Mutating a minibinder against a bacterial GCN5-related N-acetyltransferase

The target is a bacterial GCN5-related N-acetyltransferase: MSSSPPDIREIDPSERERVIPILLLAEPSERSLRWSLDHLSDAVYAMSRDGRPVGAATVRWAGDPCEIVELGVAESEQGQGLGKRFVAWLLDEARRRGKRAMEVGTPNASLDNIAFYQRIGSHRYARSASSANSS

The starting binder has 68 residues: EVSRRLVRRLAARIARERGLAELLPPVPGSTRVDYERGEVTFTPPHDDADLPPEGRALVREAHEAFAA

The two are predicted to dock like this:
Amino acid sequence: MSSSPPDIREIDPSERERVIPILLLAEPSERSLRWSLDHLSDAVYAMSRDGRPVGAATVRWAGDPCEIVELGVAESEQGQGLGKRFVAWLLDEARRRGKRAMEVGTPNASLDNIAFYQRIGSHRYARSASSANSS
Amino acid sequence: EVSRRLVRRLAARIARERGLAELLPPVPGSTRVDYERGEVTFTPPHDDADLPPEGRALVREAHEAFAA
């Protein structure tokens, strides 16, 4: 049933192979991706629609800032705002965990998503530039 | 084949764990969201050659750990 909203949940290590193809969109080197799963992240999340993975992310919670290390959306599902929804969910989860900041290392999203990140975290970056001009 | 982006992320983690975070700028191309202060900071791409010597040493250490 494609009308169900996607859900996001942490997946157990035995389920990680199901999302490797999605994560390779974020990190095309399989060796690097698998090393990062073992050493740079402490949680893996899947975004699923009707039990089918449509997105995946790897996260390191054990720091402040915490980190989204990798995030991908299945090619057939791109262009629907799912990546932004996933990041927003993870930012909310970071807040629930008491983190003050999160670092997102997705260069493909930086230009297209600056307004999105500013809305969530505030527009201080852009506002600071404007404030300098107005004084 | 070793992902440069992930090496820099490991280097940043090592620096933070050692209290040396000031030796490395944030990971190139990353965005930091500080939602408690309402700040969003983007770090532009930069080369490892632009890092100070101690920062480059941390990156080399991370690369060696990644390659092992």

The binder's first helix lies against target residues S32, W35 and L40 and reaches an acidic patch formed by E27, E67, E70 and E103. Its first strand pairs with the target's strand at M102 and V104, and the end of its second helix rests on target W35.

All structures and binding effects here are computed, and none is measured. Each mutant is built on and compared with the reference, the best design so far, which is initially the starting binder.

Q: Binder S3, just before the first helix, hydrogen-bonds to target E27 and, through backbone, to S32. True or false: S3T strengthens predicted binding.

A: False; predicted binding is essentially unchanged. T3 gives up target E27 but bonds to S32, so threonine's hydroxyl seems an adequate substitute. The reference keeps serine.

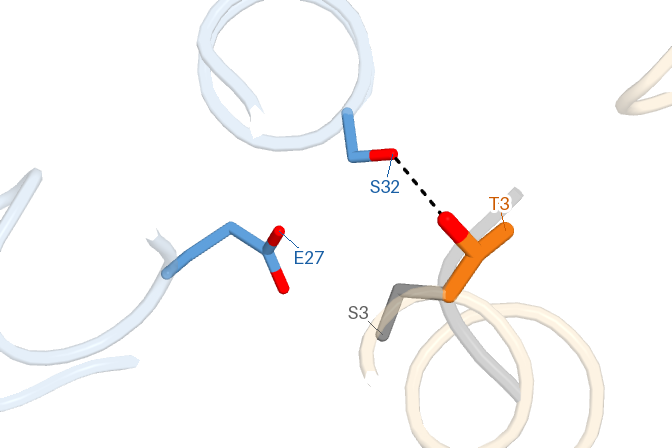
S3T beside target E27 and S32, with the old side chain gray, the new one orange and target residues blue. In every panel, a dashed line is a polar contact in that particular model; some don't hold up in repeat predictions, and the text doesn't count them.

Q: Binder F42, in the second strand, has no lasting contact with the target. Does the F42Y mutant hold on as well as before?

A: Yes, and it is predicted to hold even better. Y42 finds no steady partner either, so the contacts do not explain the gain. F42Y joins the reference.

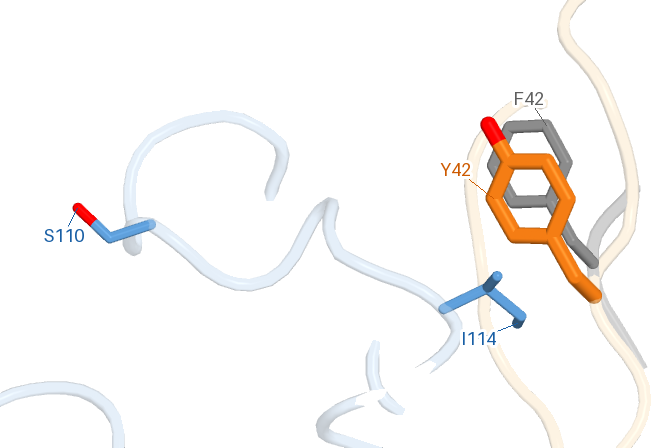
F42Y near target S110 and I114.

Q: Binder R13, in the first helix, hydrogen-bonds to the backbone of target H39 and L40 and lies against L40 and the similarly charged R60. Is binding lost with R13A?

A: Yes, predicted binding declines. A13 makes no stable contact, and binder E1 and S3 lose backbone hydrogen bonds to the target. Arginine's reach and bonding probably outweigh any repulsion from target R60, and it stays.

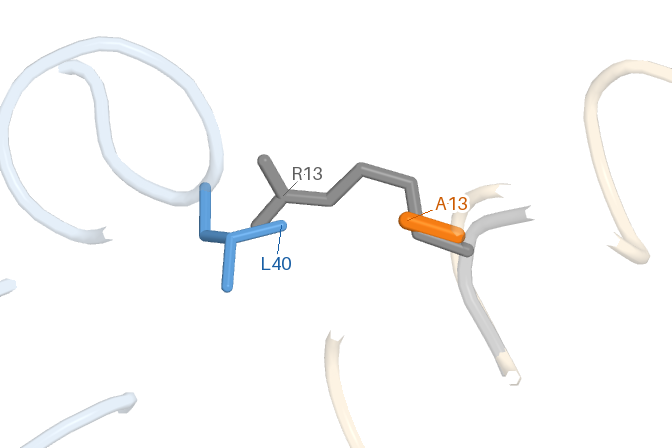
R13A near target L40, with the old binder laid onto the new pose.

Q: Binder R9, a helical turn earlier, forms a salt bridge with target E67 and leans on V69. Explain what R9I does to binding.

A: It enhances predicted binding. Yet I9 only grazes those residues, and binder R13 loses its bond to target H39, so the contacts offer no clear reason. Perhaps a compact hydrophobic side chain costs less to shield from water than a flexible, charged one. R9I is carried forward.

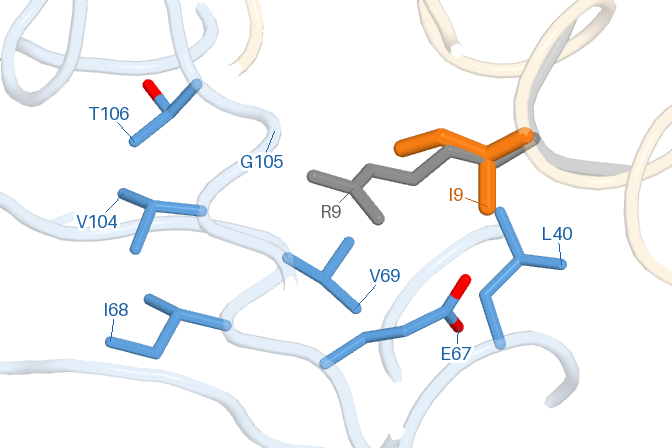
R9I among target L40, E67, V69 and V104.

Q: Binder R16, farther along that helix, rests on target P65 and forms salt bridges with E67 and E103. True or false: R16F strengthens predicted binding.

A: False; predicted binding gets far weaker. The mutant cannot be placed reliably on the target, so its contacts cannot be read. A rigid, bulky ring may fit poorly at this acidic edge. The reference keeps R16.

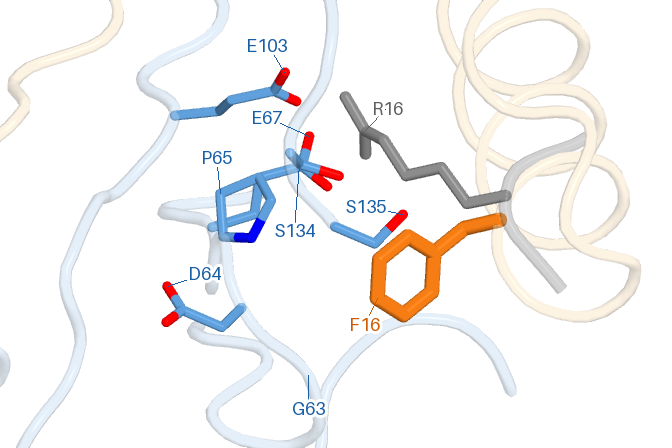
R16F near target D64, P65, E67 and E103.

Q: Binder F66, in the second helix, sits against target S32 and W35. Does the F66M mutant still hold on as well?

A: Yes, and even better in the prediction. M66 keeps the contact with target W35, while binder A67 gains a backbone hydrogen bond to target R31. Flexible methionine may let the helix end settle while still covering the tryptophan. F66M enters the reference.

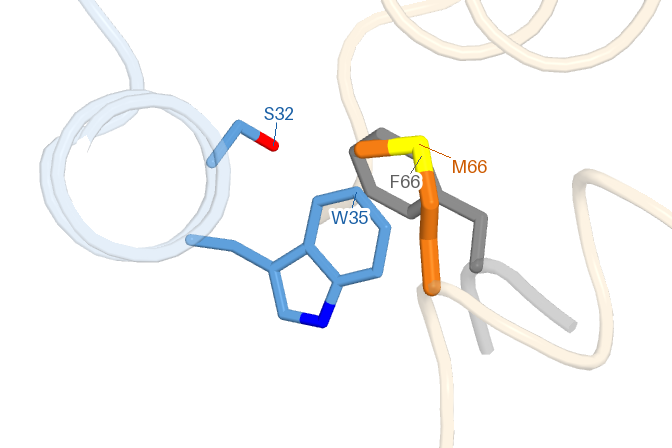
F66M beside target S32 and W35.

Q: Binder E36, in the loop between the strands, lies against target R100. Is binding lost with E36M?

A: No, predicted binding is preserved. M36 lies against R100 too, suggesting that the negative charge is dispensable. A backbone hydrogen bond between binder Y35 and target R124 disappears at no evident cost. The reference stands.

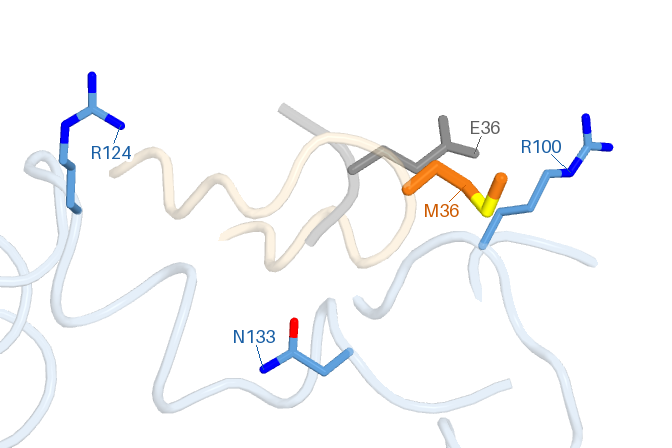
E36M near target R100, R124 and N133.

Q: Binder A65, in the second helix, just brushes target W35. Explain what A65V does to binding.

A: It leaves predicted binding unchanged. The larger valine meets W35 more fully, but apparently adds too little to matter. The reference keeps alanine.

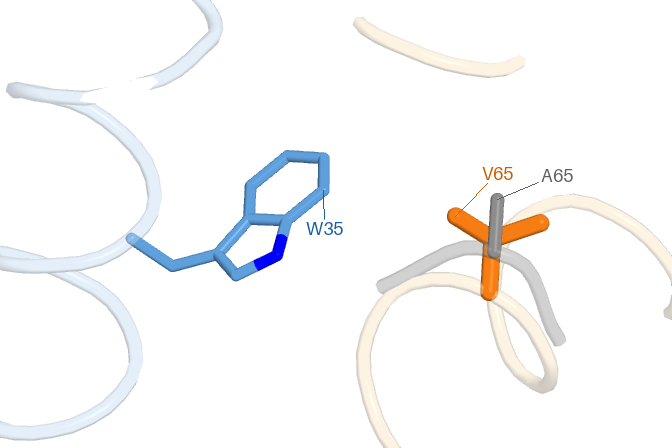
A65V beside target W35.

Q: Binder R37, in the loop between the strands, makes only glancing contact with target R124 and Y125. True or false: R37I strengthens predicted binding.

A: False; modelled binding is about the same. I37 has no regular partner, and binder E36 gains a salt bridge with target R100. Position 37 appears peripheral, and the mutation is set aside.

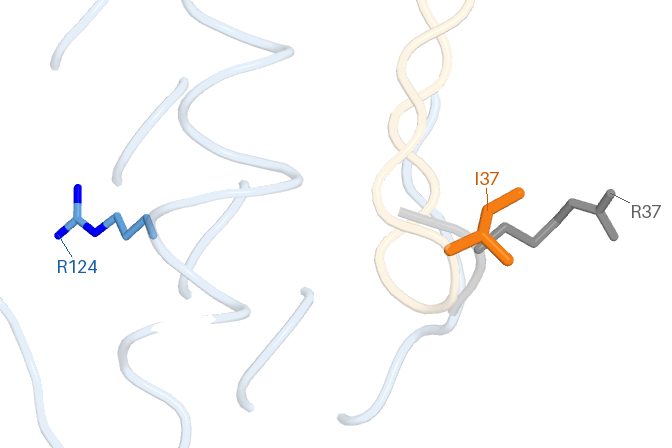
R37I near target R124.

Q: Binder L6, in the first helix, nestles among target E27, S32, S36 and L40. Does the L6K mutant hold on as well as the reference?

A: No, it is predicted to hold less well. K6 forms salt bridges with target E27 and E70 and a hydrogen bond to S32, while still touching S36 and L40. However, binder S3 loses its bonds to target E27 and S32, and binder R5 its bridge to E27. Lysine probably takes partners from its neighbours and puts a charge where leucine fits better. L6 stays.

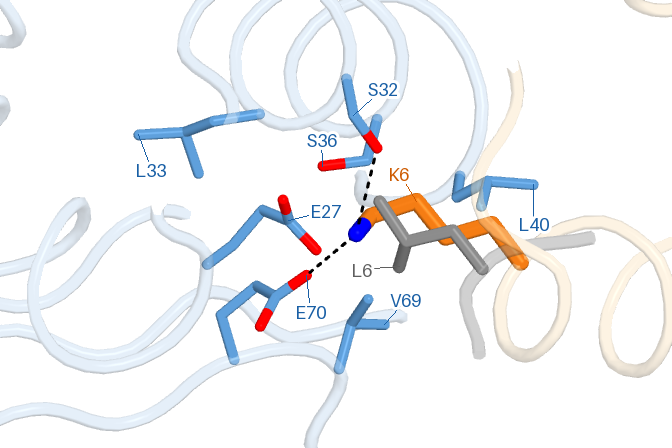
L6K among target E27, S32, S36, L40 and E70.

Q: Binder T31, in the first strand, pairs backbone to backbone with target V104 and touches Y117. Is binding lost with T31F?

A: No, computed binding is preserved. F31 keeps both contacts and also reaches target I114. There seems to be room for a ring but little reward, so threonine remains.

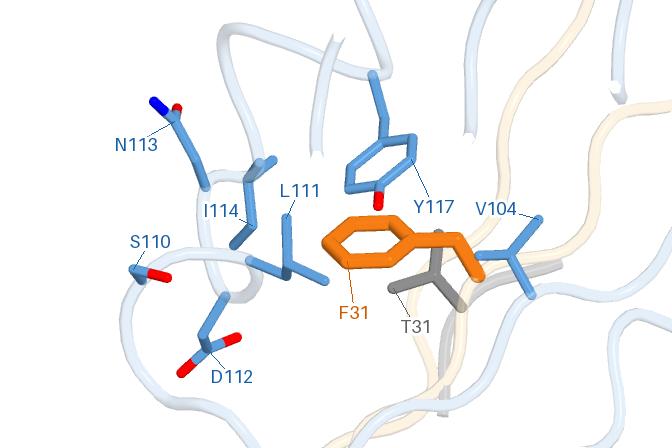
T31F near target V104, I114 and Y117.

Q: Take binder T31 again, with its backbone bond to target V104 and its side chain on Y117. Explain what T31N does to binding.

A: It leaves predicted binding where it was. N31 loses the Y117 contact but keeps the bond to V104. Threonine, phenylalanine and asparagine all share that bond, so the backbone likely matters more here than the side chain. The reference is unchanged.

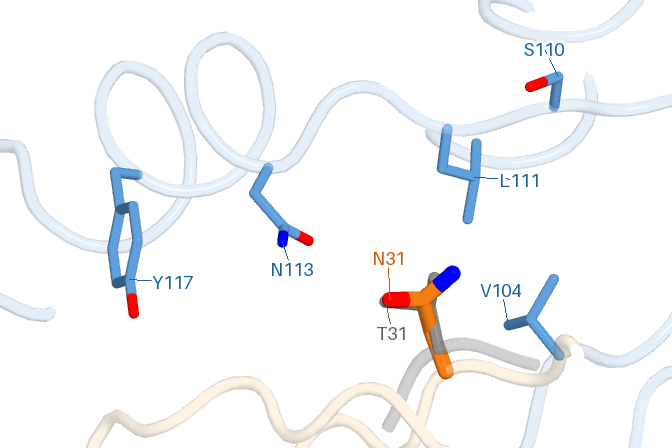
T31N near target V104, S110 and Y117.

Q: Binder R5, in the first helix, forms salt bridges with target E27 and E70, bonds to the backbone of V69 and G105, and lies along T106 and P107. True or false: R5L strengthens predicted binding.

A: False; predicted binding is essentially unchanged, although L5 merely skims target G105. The contacts do not explain this tolerance. Possibly arginine's bonds only just repay the cost of taking it out of water. R5 stays.

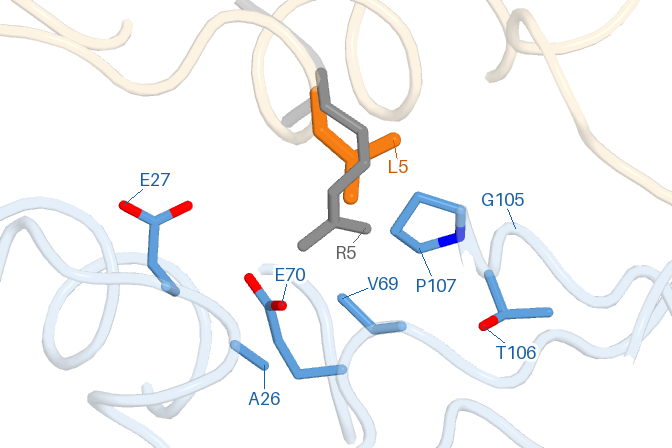
R5L among target E27, V69, E70, G105 and P107.

Q: Binder M66, near the end of the second helix, rests on target W35. Does the M66N mutant still hold on as well?

A: No, its predicted hold is weaker. N66 still touches W35, but binder A67 loses its backbone bond to target R31. A short polar amide probably suits the tryptophan ring less well than methionine's pliable, nonpolar chain. The reference keeps M66.

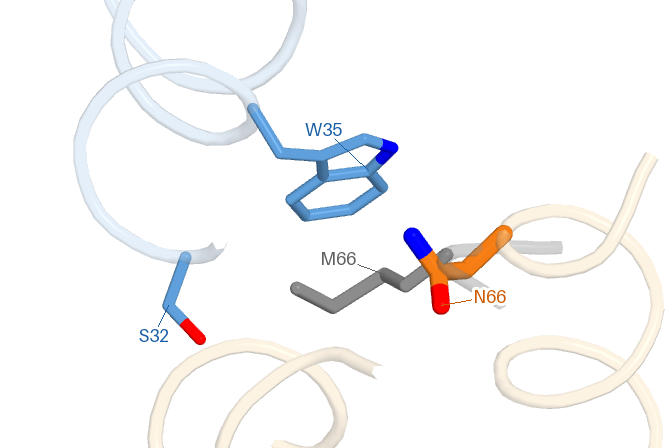
M66N beside target S32 and W35.

Q: Binder V33, in the first strand, pairs with the backbone of target M102 and touches L91. Is binding lost with V33F?

A: No, it is preserved in the prediction. F33 keeps those contacts and spreads onto target V104, Y117, I120, G121 and Y125, while binder V40 shifts from target Y117 to G121. The ring may partly replace packing that already exists. The mutation is not kept.

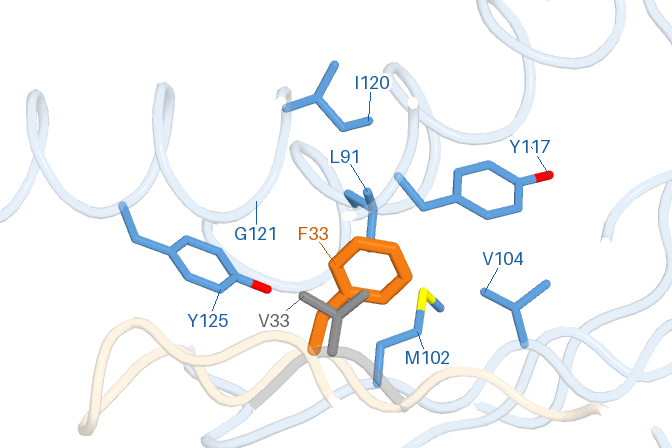
V33F among target L91, M102, Y117, I120 and Y125.

Q: Return to binder E36, the loop residue against target R100. Explain what E36Q does to binding.

A: It leaves computed binding unchanged. Q36 touches R100 as glutamate and methionine do, which suggests that a fairly long side chain serves here, charged or not. E36 remains.

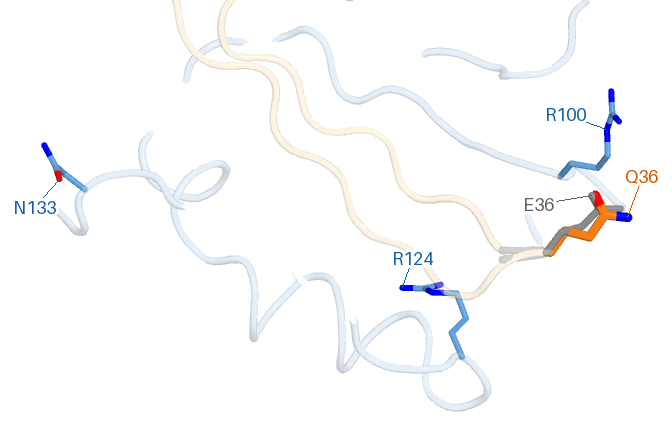
E36Q near target R100, R124 and N133.

Q: Binder Y42, in the second strand, now touches target I114 in the reference. True or false: reverting it with Y42F strengthens predicted binding.

A: False; predicted binding is much the same. F42 lies against target L111 and I114. The earlier advantage of tyrosine does not show here, so it may depend on the surrounding sequence. The reference keeps Y42.

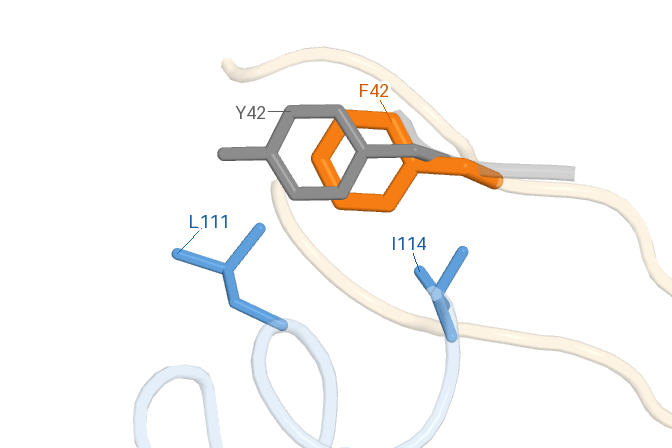
Y42F beside target L111 and I114.

Q: Binder E1, at the start of the chain, makes a backbone hydrogen bond with target S29. Does the E1R mutant hold on as well as before?

A: Yes, it is predicted to hold just as well. R1 keeps the same bond, and reversing the charge probably matters little because the contact runs through backbone. E1 stays.

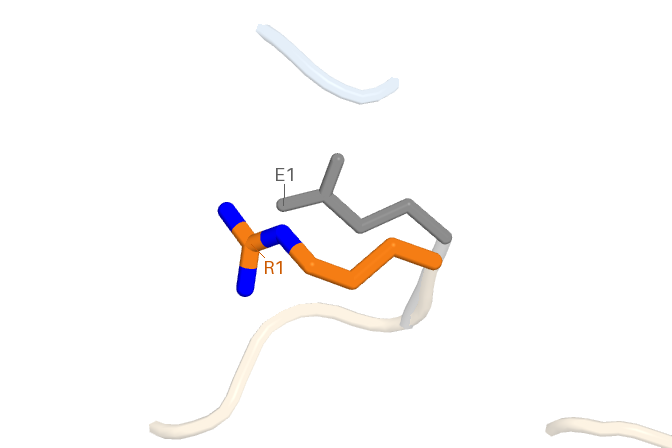
E1R, with no target residue close enough to be drawn.

Q: Binder R16, in the first helix, still touches target P65 and bridges to E67 and E103. Is binding lost with R16G?

A: No, predicted binding is preserved, even though G16 has no lasting target contact. The salt bridges therefore look dispensable, and the large drop with R16F more likely reflects the added ring than the missing arginine. The reference stands.

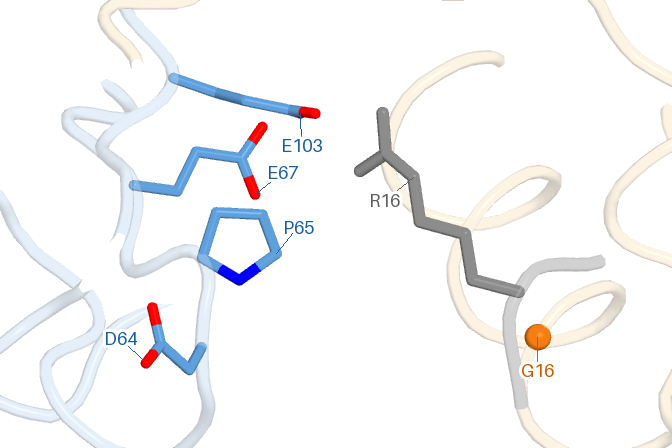
R16G near target D64, P65, E67 and E103.

The best design carries R9I, F42Y and F66M, and is predicted to bind far better than the start, with a confidently modelled interface: EVSRRLVRILAARIARERGLAELLPPVPGSTRVDYERGEVTYTPPHDDADLPPEGRALVREAHEAMAA

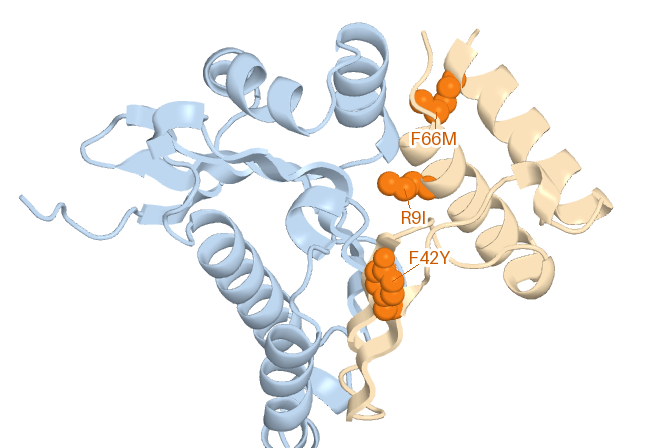
The final complex, with the target pale blue, the binder pale orange and the side chains that differ from the start as orange spheres.

So what does this target want from a binder? On the first helix, the predictions favor leucine at position 6 against target S36 and L40, isoleucine over arginine at 9, and an arginine at 13 that reaches the backbone of target L40. At binder position 66 they favor flexible, nonpolar methionine against target W35. Tyrosine at binder position 42 brings an early gain, though phenylalanine does as well in the final setting.

Binder positions 31 and 33 pair with the backbone of target V104 and M102 and accept each side chain tried. Binder L10 and Y35 also sit in the modelled interface, but no mutant tests them, and the bond from Y35 to target R124 often vanishes without a predicted penalty.

The predictions disfavor lysine at binder position 6, trimming 13 to alanine, a phenyl ring at 16 and a short polar residue at 66. They also warn against judging by contacts alone: the salt bridges of binder R5 or R16 can go, and packing can be added at 31, 33 or 65, with little change in expected binding.